Client: The target is the DUF3562 domain-containing protein from Gordonia: MEDADERRQIGEVQERLIAAYADQPTQTVADAVEAAYRHFDGIRVRDFVPLLVERRANAALSGNGSGAMADSHLAPPHHDE

The starting nanobody, numbered sequentially, is: QVQLVESGGGLVQAGGSLRLSCTASGYTGIPIIMAWYRQAPGKERELVAAIADTGRTSYADSVKGRFTISRDNTKNTVSLQMDSLKPEDTAVYYCNAVYIGLGGNPWGEFWGQGTQVTVSS

Folding the sequences together gives this model.
């Protein structure tokens, strides 16, 4: 029950972030969410896992955890990252 | 190294109140989670309440409406206001803090020494 409900909540996080980062491929968002989820695998307070995952994935997608996405230059908008 | 120091435990009559406090020191960052757990004799340690650095809270069903967790990020202090105490609340209460990127794992977890709360009828 706990694992299935937690996974459902992670799915909801992913949907919110896909909407928030509509300018990025959905697989990029999914990968960021899954990486964040695995990062917190050992946390005791599981109720906070979706919150922590959303914050960490959001940071990765906004460029706080990776500069490549946030550094995009409009003159060469062809950058596939 | 991170140290957690609890205070505020003691003996109180059923229906009474206590306020626990815990301060984290030894690191300049703030914990992403601070929490209170409790362990009664012969029982497993259980989560009582937790609070994220954002202010989001979580409570065990047995304490909802009676206990309130809060934190002060400028002092790295977490508090637990315990109202309407019952004999079933008798336990050692442990402060817990979780940090990102500390302690060799993706996150580090630290515990206080515990403070005794005894609720008499």
């Amino acid at each position: 029950m706990e694992d299935a409900d937690e996974r459902r909540q992670i799915g909801e996080v992913q949907e919110r972030l896909i909407a928030a980062y509509a300018d990025q491929p959905t697989q990029t968002v999914a990968d960021a969410v899954e990486a964040a989820y695995r990062h917190f695998d050992g946390i005791r307070v599981r109720d906070f896992v979706p919150l922590l995952v959303e914050r960490r994935a959001n940071a990765a997608l906004s460029g706080n955890g990776s500069g490549a996405m946030a550094d995009s230059h409009l003159a060469p908008p062809h950058h596939d990252e | 190294q991170v140290q957690l120091v609890e205070s505020g435990g003691g003996l109180v009559q059923a229906g009474g109140s206590l306020r626990l406090s815990c301060t984290a020191s030894g690191y300049t960052g703030i914990p992403i989670i601070m929490a209170w757990y409790r362990q009664a004799p012969g029982k497993e340690r259980e989560l009582v309440a937790a609070i994220a650095d954002t202010g989001r809270t979580s409570y065990a069903d047995s304490v909802k409406g009676r206990f309130t967790i809060s934190r002060d990020n400028t002092k790295n202090t977490v508090s637990l206001q315990m109202d309407s105490l019952k004999p079933e609340d008798t336990a050692v209460y442990y402060c817990n803090a979780v940090y990102i990127g500390l302690g060799g794992n993706p996150w580090g977890e630290f515990w206080g020494q515990g403070t005794q709360v005894t609720v008499s009828s």

Consultant: All structures and binding outcomes here are computed estimates, and none has been measured.

Client: The first trial changes I to E at position 51 and A to L at position 52, in CDR2. What happens?

Consultant: The modelled interface improves, and both substitutions are kept. The binder's A52 lay against target F48, while leucine also reaches target L51 and L52. Position 51 only grazes F48 either way, and binder W107 loses contact with target F40. Fuller coverage of a hydrophobic patch is the likely benefit, though neither substitution is tested alone.

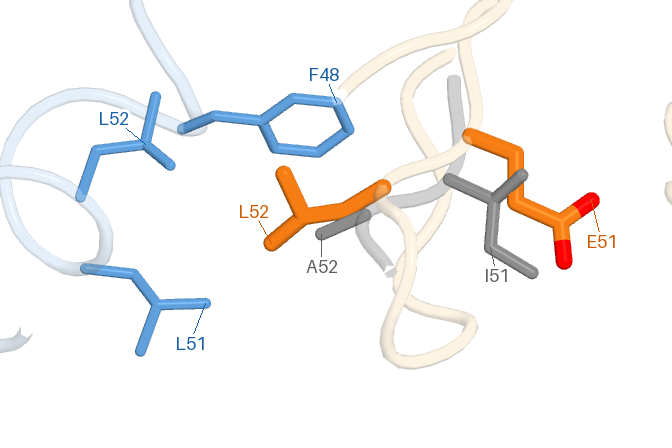
A to L at position 52 and I to E at position 51 near target F48, L51 and L52, with old side chains gray, new ones orange and target residues blue. Each close-up shows one of several predicted models, with close polar atoms joined by dashes; the description keeps to bonds found in a majority of the models.

Client: What about D to W at position 53?

Consultant: It is a poorer predicted binder than the best design so far. The aspartate formed a salt bridge with target R55. Tryptophan rests against target L52, R55 and P76, but the pose shifts, and binder I32 and L52 both leave target L52. The added bulk apparently cannot replace the charge pair.

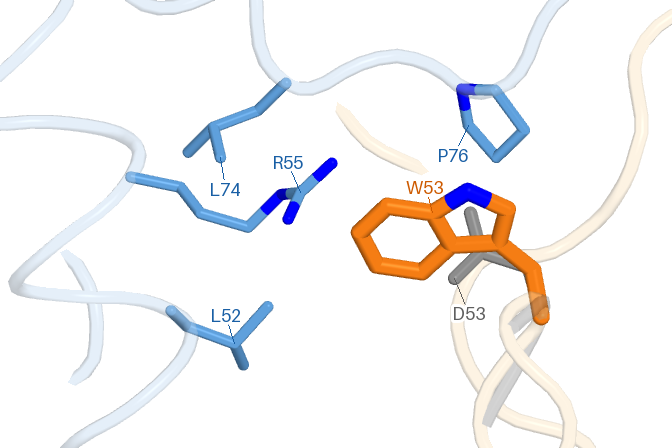
D to W at position 53, overlaid near target L52, R55, L74 and P76.

Client: And E to S at position 109, in CDR3?

Consultant: The predicted effect is strongly negative. The glutamate lay along target R44 and paired with its charge. With short, neutral serine, no reliable binding pose emerges, which suggests that this salt bridge anchors the interface.

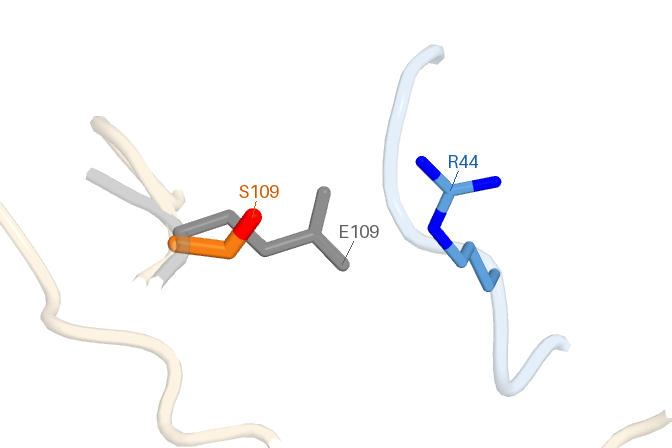
E to S at position 109, overlaid near target R44.

Client: How does I to L at position 100 fare?

Consultant: It comes out ahead in the prediction and is carried forward. Both side chains sit against target F40, so the contacts don't explain the gain.

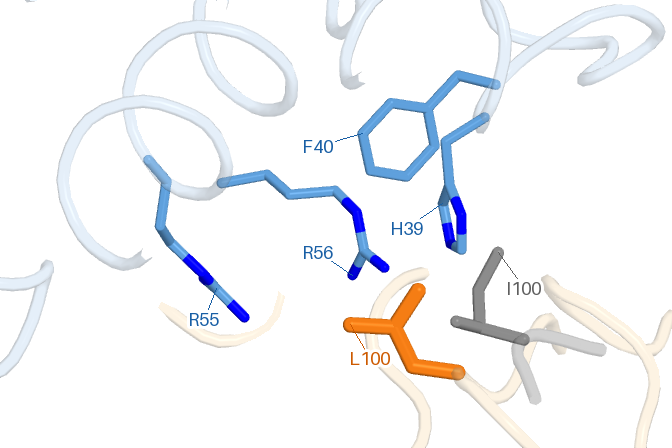
I to L at position 100 near target H39, F40, R55 and R56.

Client: Suppose we change A to V at position 50 and L to N at position 100?

Consultant: That is predicted to bind much worse, with no dependable pose. Binder A50 nestled against target V45 and F48, and L100 against F40. Valine may crowd a tight spot, or asparagine may give up a nonpolar contact without compensation. The trial cannot separate the two.

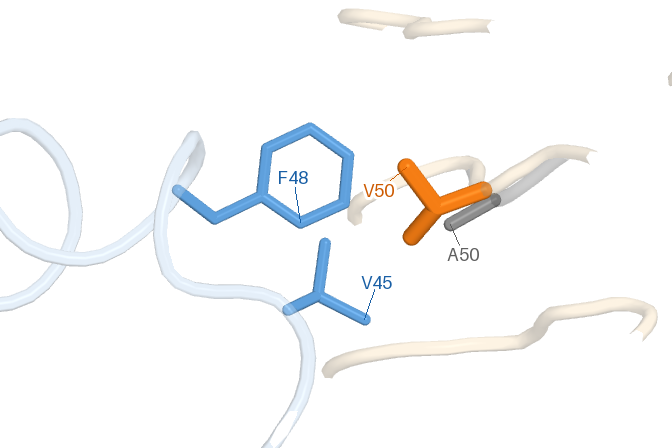
A to V at position 50, overlaid near target V45 and F48.

Client: What does L to F at position 100 do?

Consultant: The modelled interface deteriorates. Phenylalanine meets target F40 just as leucine did, so the contacts offer no clear cause, but an aromatic ring brings no advantage here.

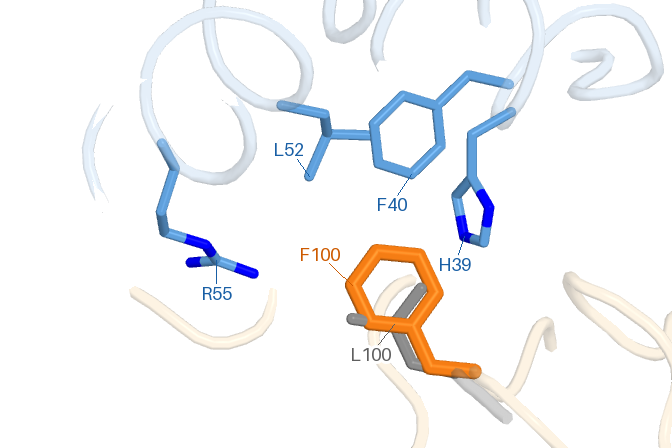
L to F at position 100 near target H39, F40, L52 and R55.

Client: How about S to K at position 58 with E to P at position 109?

Consultant: The pair falls far behind in the prediction, and the nanobody docks differently. Binder S58 hydrogen-bonded to target D47 and touched F48, whereas lysine bonds to Q9 and touches L51. Proline meets target V45, and the salt bridge to R44 is gone. Losing that bridge could be enough, given the earlier serine result, so the lysine's share is unclear.

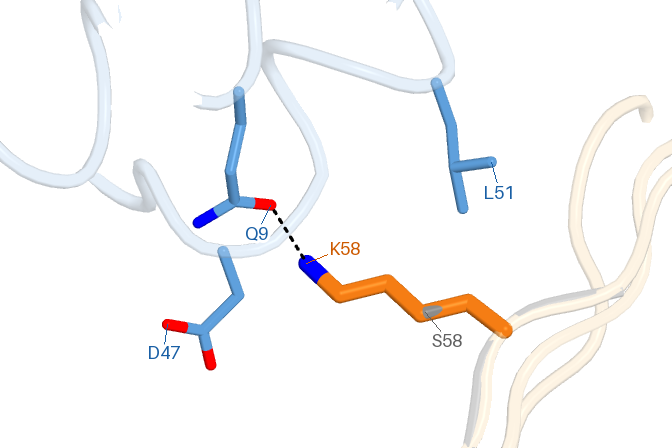
S to K at position 58, overlaid near target Q9, D47 and L51.

Client: And I to K at position 33, in CDR1, with A to L at position 50?

Consultant: This is a much poorer predicted binder, without a convincing pose. Binder I33 covered target I43, V45 and F48, and A50 shared the latter two. Lysine would bring a charge into this greasy patch, and leucine may not fit alanine's space. Either could be responsible.

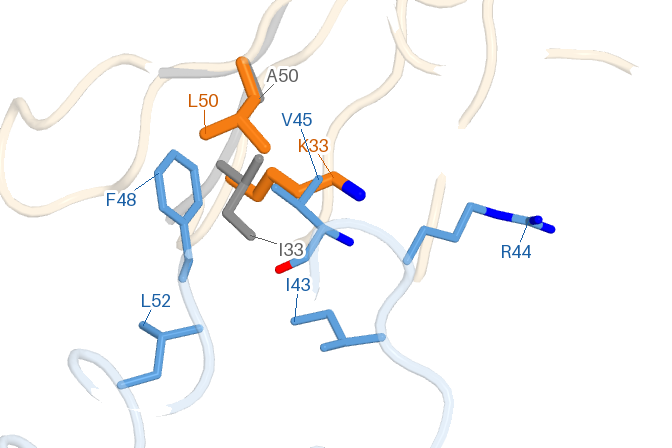
I to K at position 33 and A to L at position 50, overlaid near target I43, R44, V45, F48 and L52.

Client: What comes of E to D at position 51 and L to P at position 52?

Consultant: The effect is sharply negative in the prediction, and no pose is trustworthy. Binder E51 only brushed target F48, but the leucine pressed against target F48 and L52. Proline would shrink that contact and could distort CDR2, making it the likelier cause, although it isn't isolated.

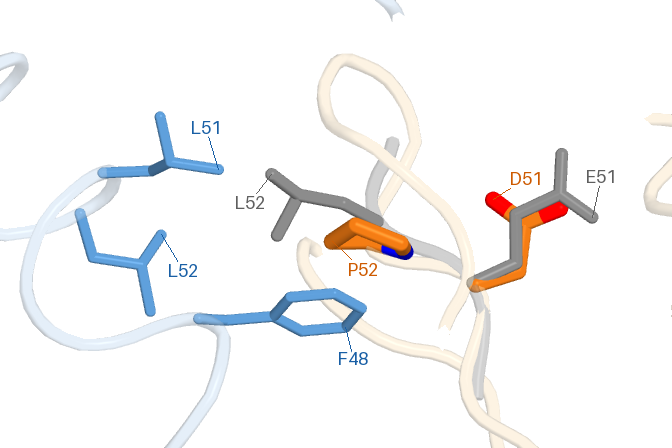
L to P at position 52 and E to D at position 51, overlaid near target F48, L51 and L52.

Client: In CDR3, what about P to S at position 106 and W to Y at position 107?

Consultant: The variant is predicted to bind worse. The proline lay against target H39 and hydrogen-bonded to it through its backbone, while serine makes no lasting contact. Tyrosine keeps tryptophan's contacts with target F40, G42 and I43 and its bond to the H39 backbone, adding one to the F40 backbone. However, binder I33 loses target V45 and L100 loses F40, so the surrounding fit seems to loosen.

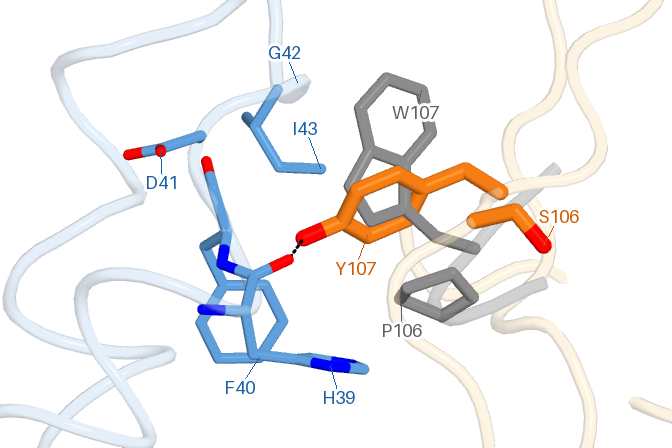
W to Y at position 107 and P to S at position 106 near target H39, F40, D41, G42 and I43.

Client: And W to Y at position 107 alone?

Consultant: It also comes out behind the best design so far in the prediction. Tyrosine stays against target G42 and I43 but leaves F40, and its hydrogen bond goes to the backbone of G42 instead of H39. Binder I33 again loses target V45. The larger tryptophan ring probably fits this loop better.

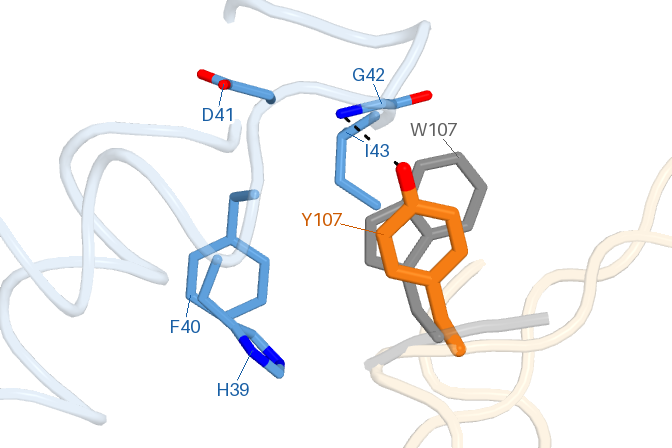
W to Y at position 107 near target H39, F40, D41, G42 and I43.

Client: What happens with I to L at position 33 and D to S at position 53?

Consultant: The modelled interface deteriorates badly, leaving no credible pose. Leucine changes the shape facing target I43, V45 and F48, and serine cannot form the salt bridge to R55. Either loss may matter.

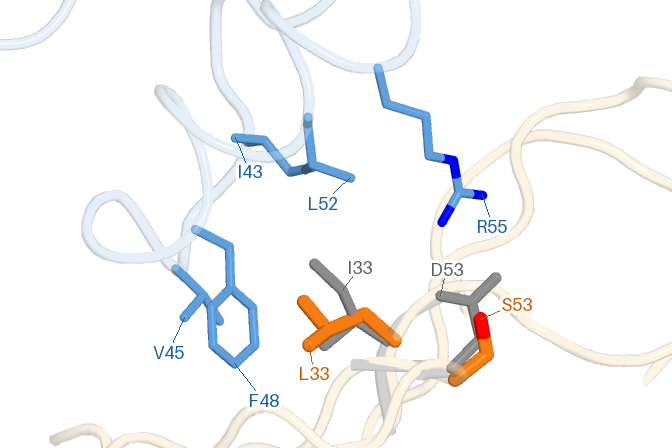
I to L at position 33 and D to S at position 53, overlaid near target I43, V45, F48, L52 and R55.

Client: How do E to I at position 51 and L to D at position 100 turn out?

Consultant: They give a better predicted binder, which becomes the best design so far. Position 51 regains its starting residue and still only skims target F48. Aspartate trades leucine's contact with target F40 for a hydrogen bond to H39 and a salt bridge to target R56. That pairing, which neutral asparagine could not offer, plausibly explains the gain, though the restored isoleucine may contribute.

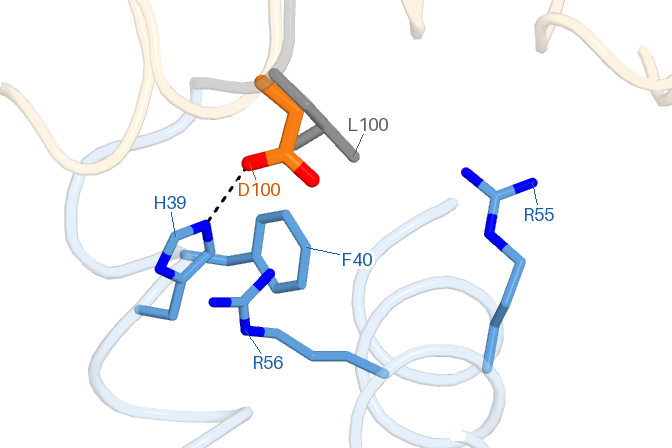
L to D at position 100 near target H39, F40, R55 and R56.

Client: What about N to S at position 105 and G to L at position 108?

Consultant: The predicted effect is about neutral, so neither is kept. Neither position held the target before, and now serine just grazes H39. Binder D100 and W107 gain contact with target F40, and the G103 backbone bonds to target R56, but P106 lets go of H39. These changes may cancel out.

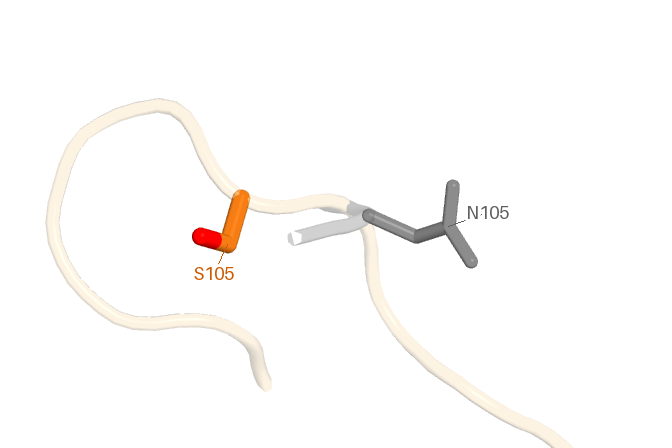
N to S at position 105, overlaid, with no target residue close enough to draw.

Client: And G to L at position 108 by itself?

Consultant: It comes out level in the prediction. Neither residue engages the target, and binder W107 loses its bond to the target's H39 backbone at no evident cost.

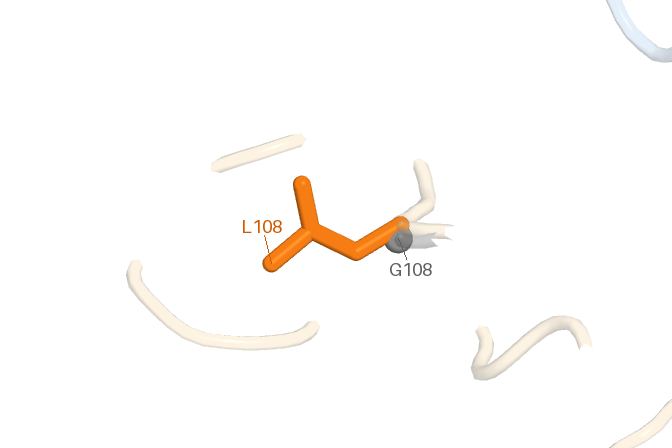
G to L at position 108, with no target residue close enough to draw.

Client: What if I to T at position 30, in CDR1, accompanies G to L at position 108?

Consultant: The modelled interface is essentially unchanged. Neither position has a persistent target contact before or after, which probably explains the tolerance.

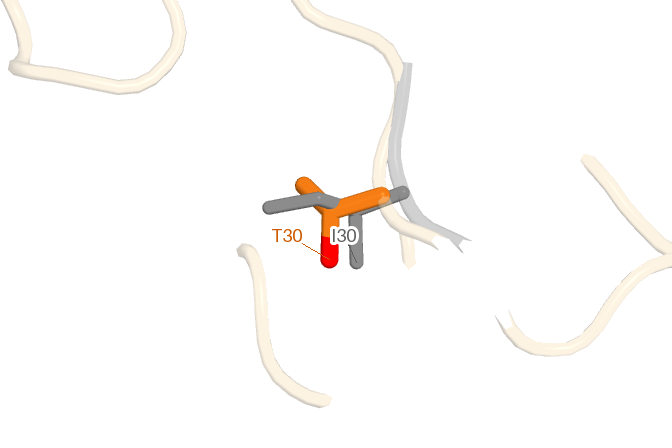
I to T at position 30 from the paired substitutions, with no target residue close enough to draw.

Client: And I to T at position 30 alone?

Consultant: It is predicted to bind about as well, and isn't adopted. Threonine stays clear of the target, as isoleucine did. Binder W107 picks up target F40 without a noticeable benefit.

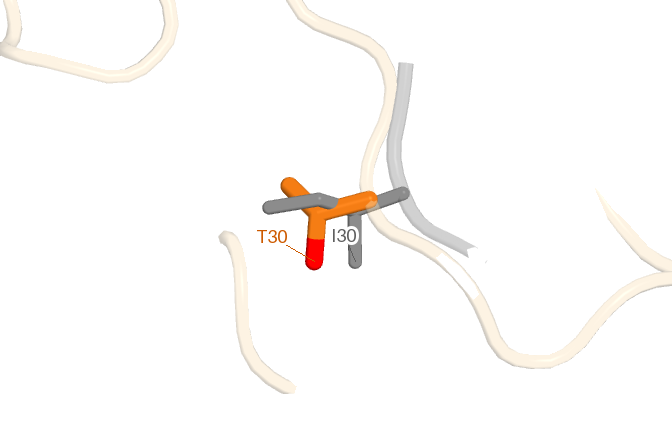
I to T at position 30, with no target residue close enough to draw.

Client: Which design is best overall?

Consultant: The one with A to L at position 52 and I to D at position 100. It is predicted to bind far better than the start, with a confidently modelled interface: QVQLVESGGGLVQAGGSLRLSCTASGYTGIPIIMAWYRQAPGKERELVAAILDTGRTSYADSVKGRFTISRDNTKNTVSLQMDSLKPEDTAVYYCNAVYDGLGGNPWGEFWGQGTQVTVSS

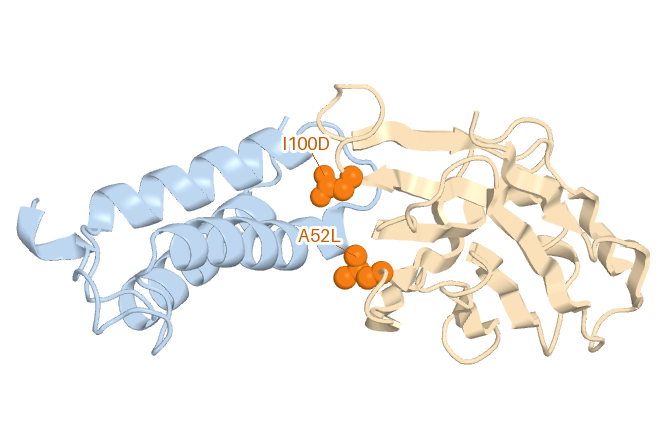
The final complex, with the target pale blue, the binder pale orange and side chains that differ from the start as orange spheres.

Client: So what does this target want from a binder?

Consultant: The predictions favor a close hydrophobic fit bordered by acidic side chains. Binder I33, a small A50 and the larger L52 cover the patch formed by target I43, V45, F48 and L52. Binder E109, D53 and D100 pair with target R44, R55 and R56 respectively, with the clearest evidence for E109. Framework Y37 and W111 also flank target R44, and binder S58 hydrogen-bonds to D47. Binder P106 and W107 hold the stretch from target H39 to I43, where tryptophan is preferred to tyrosine.

The predictions disfavor removing the acid at binder position 109 and placing large aromatics at 53 or 100. Charge at 33, bulk at 50 and proline at 52 also look risky, though each appears only alongside another substitution. Positions 30, 105 and 108 tolerate the substitutions tried but offer no predicted gain.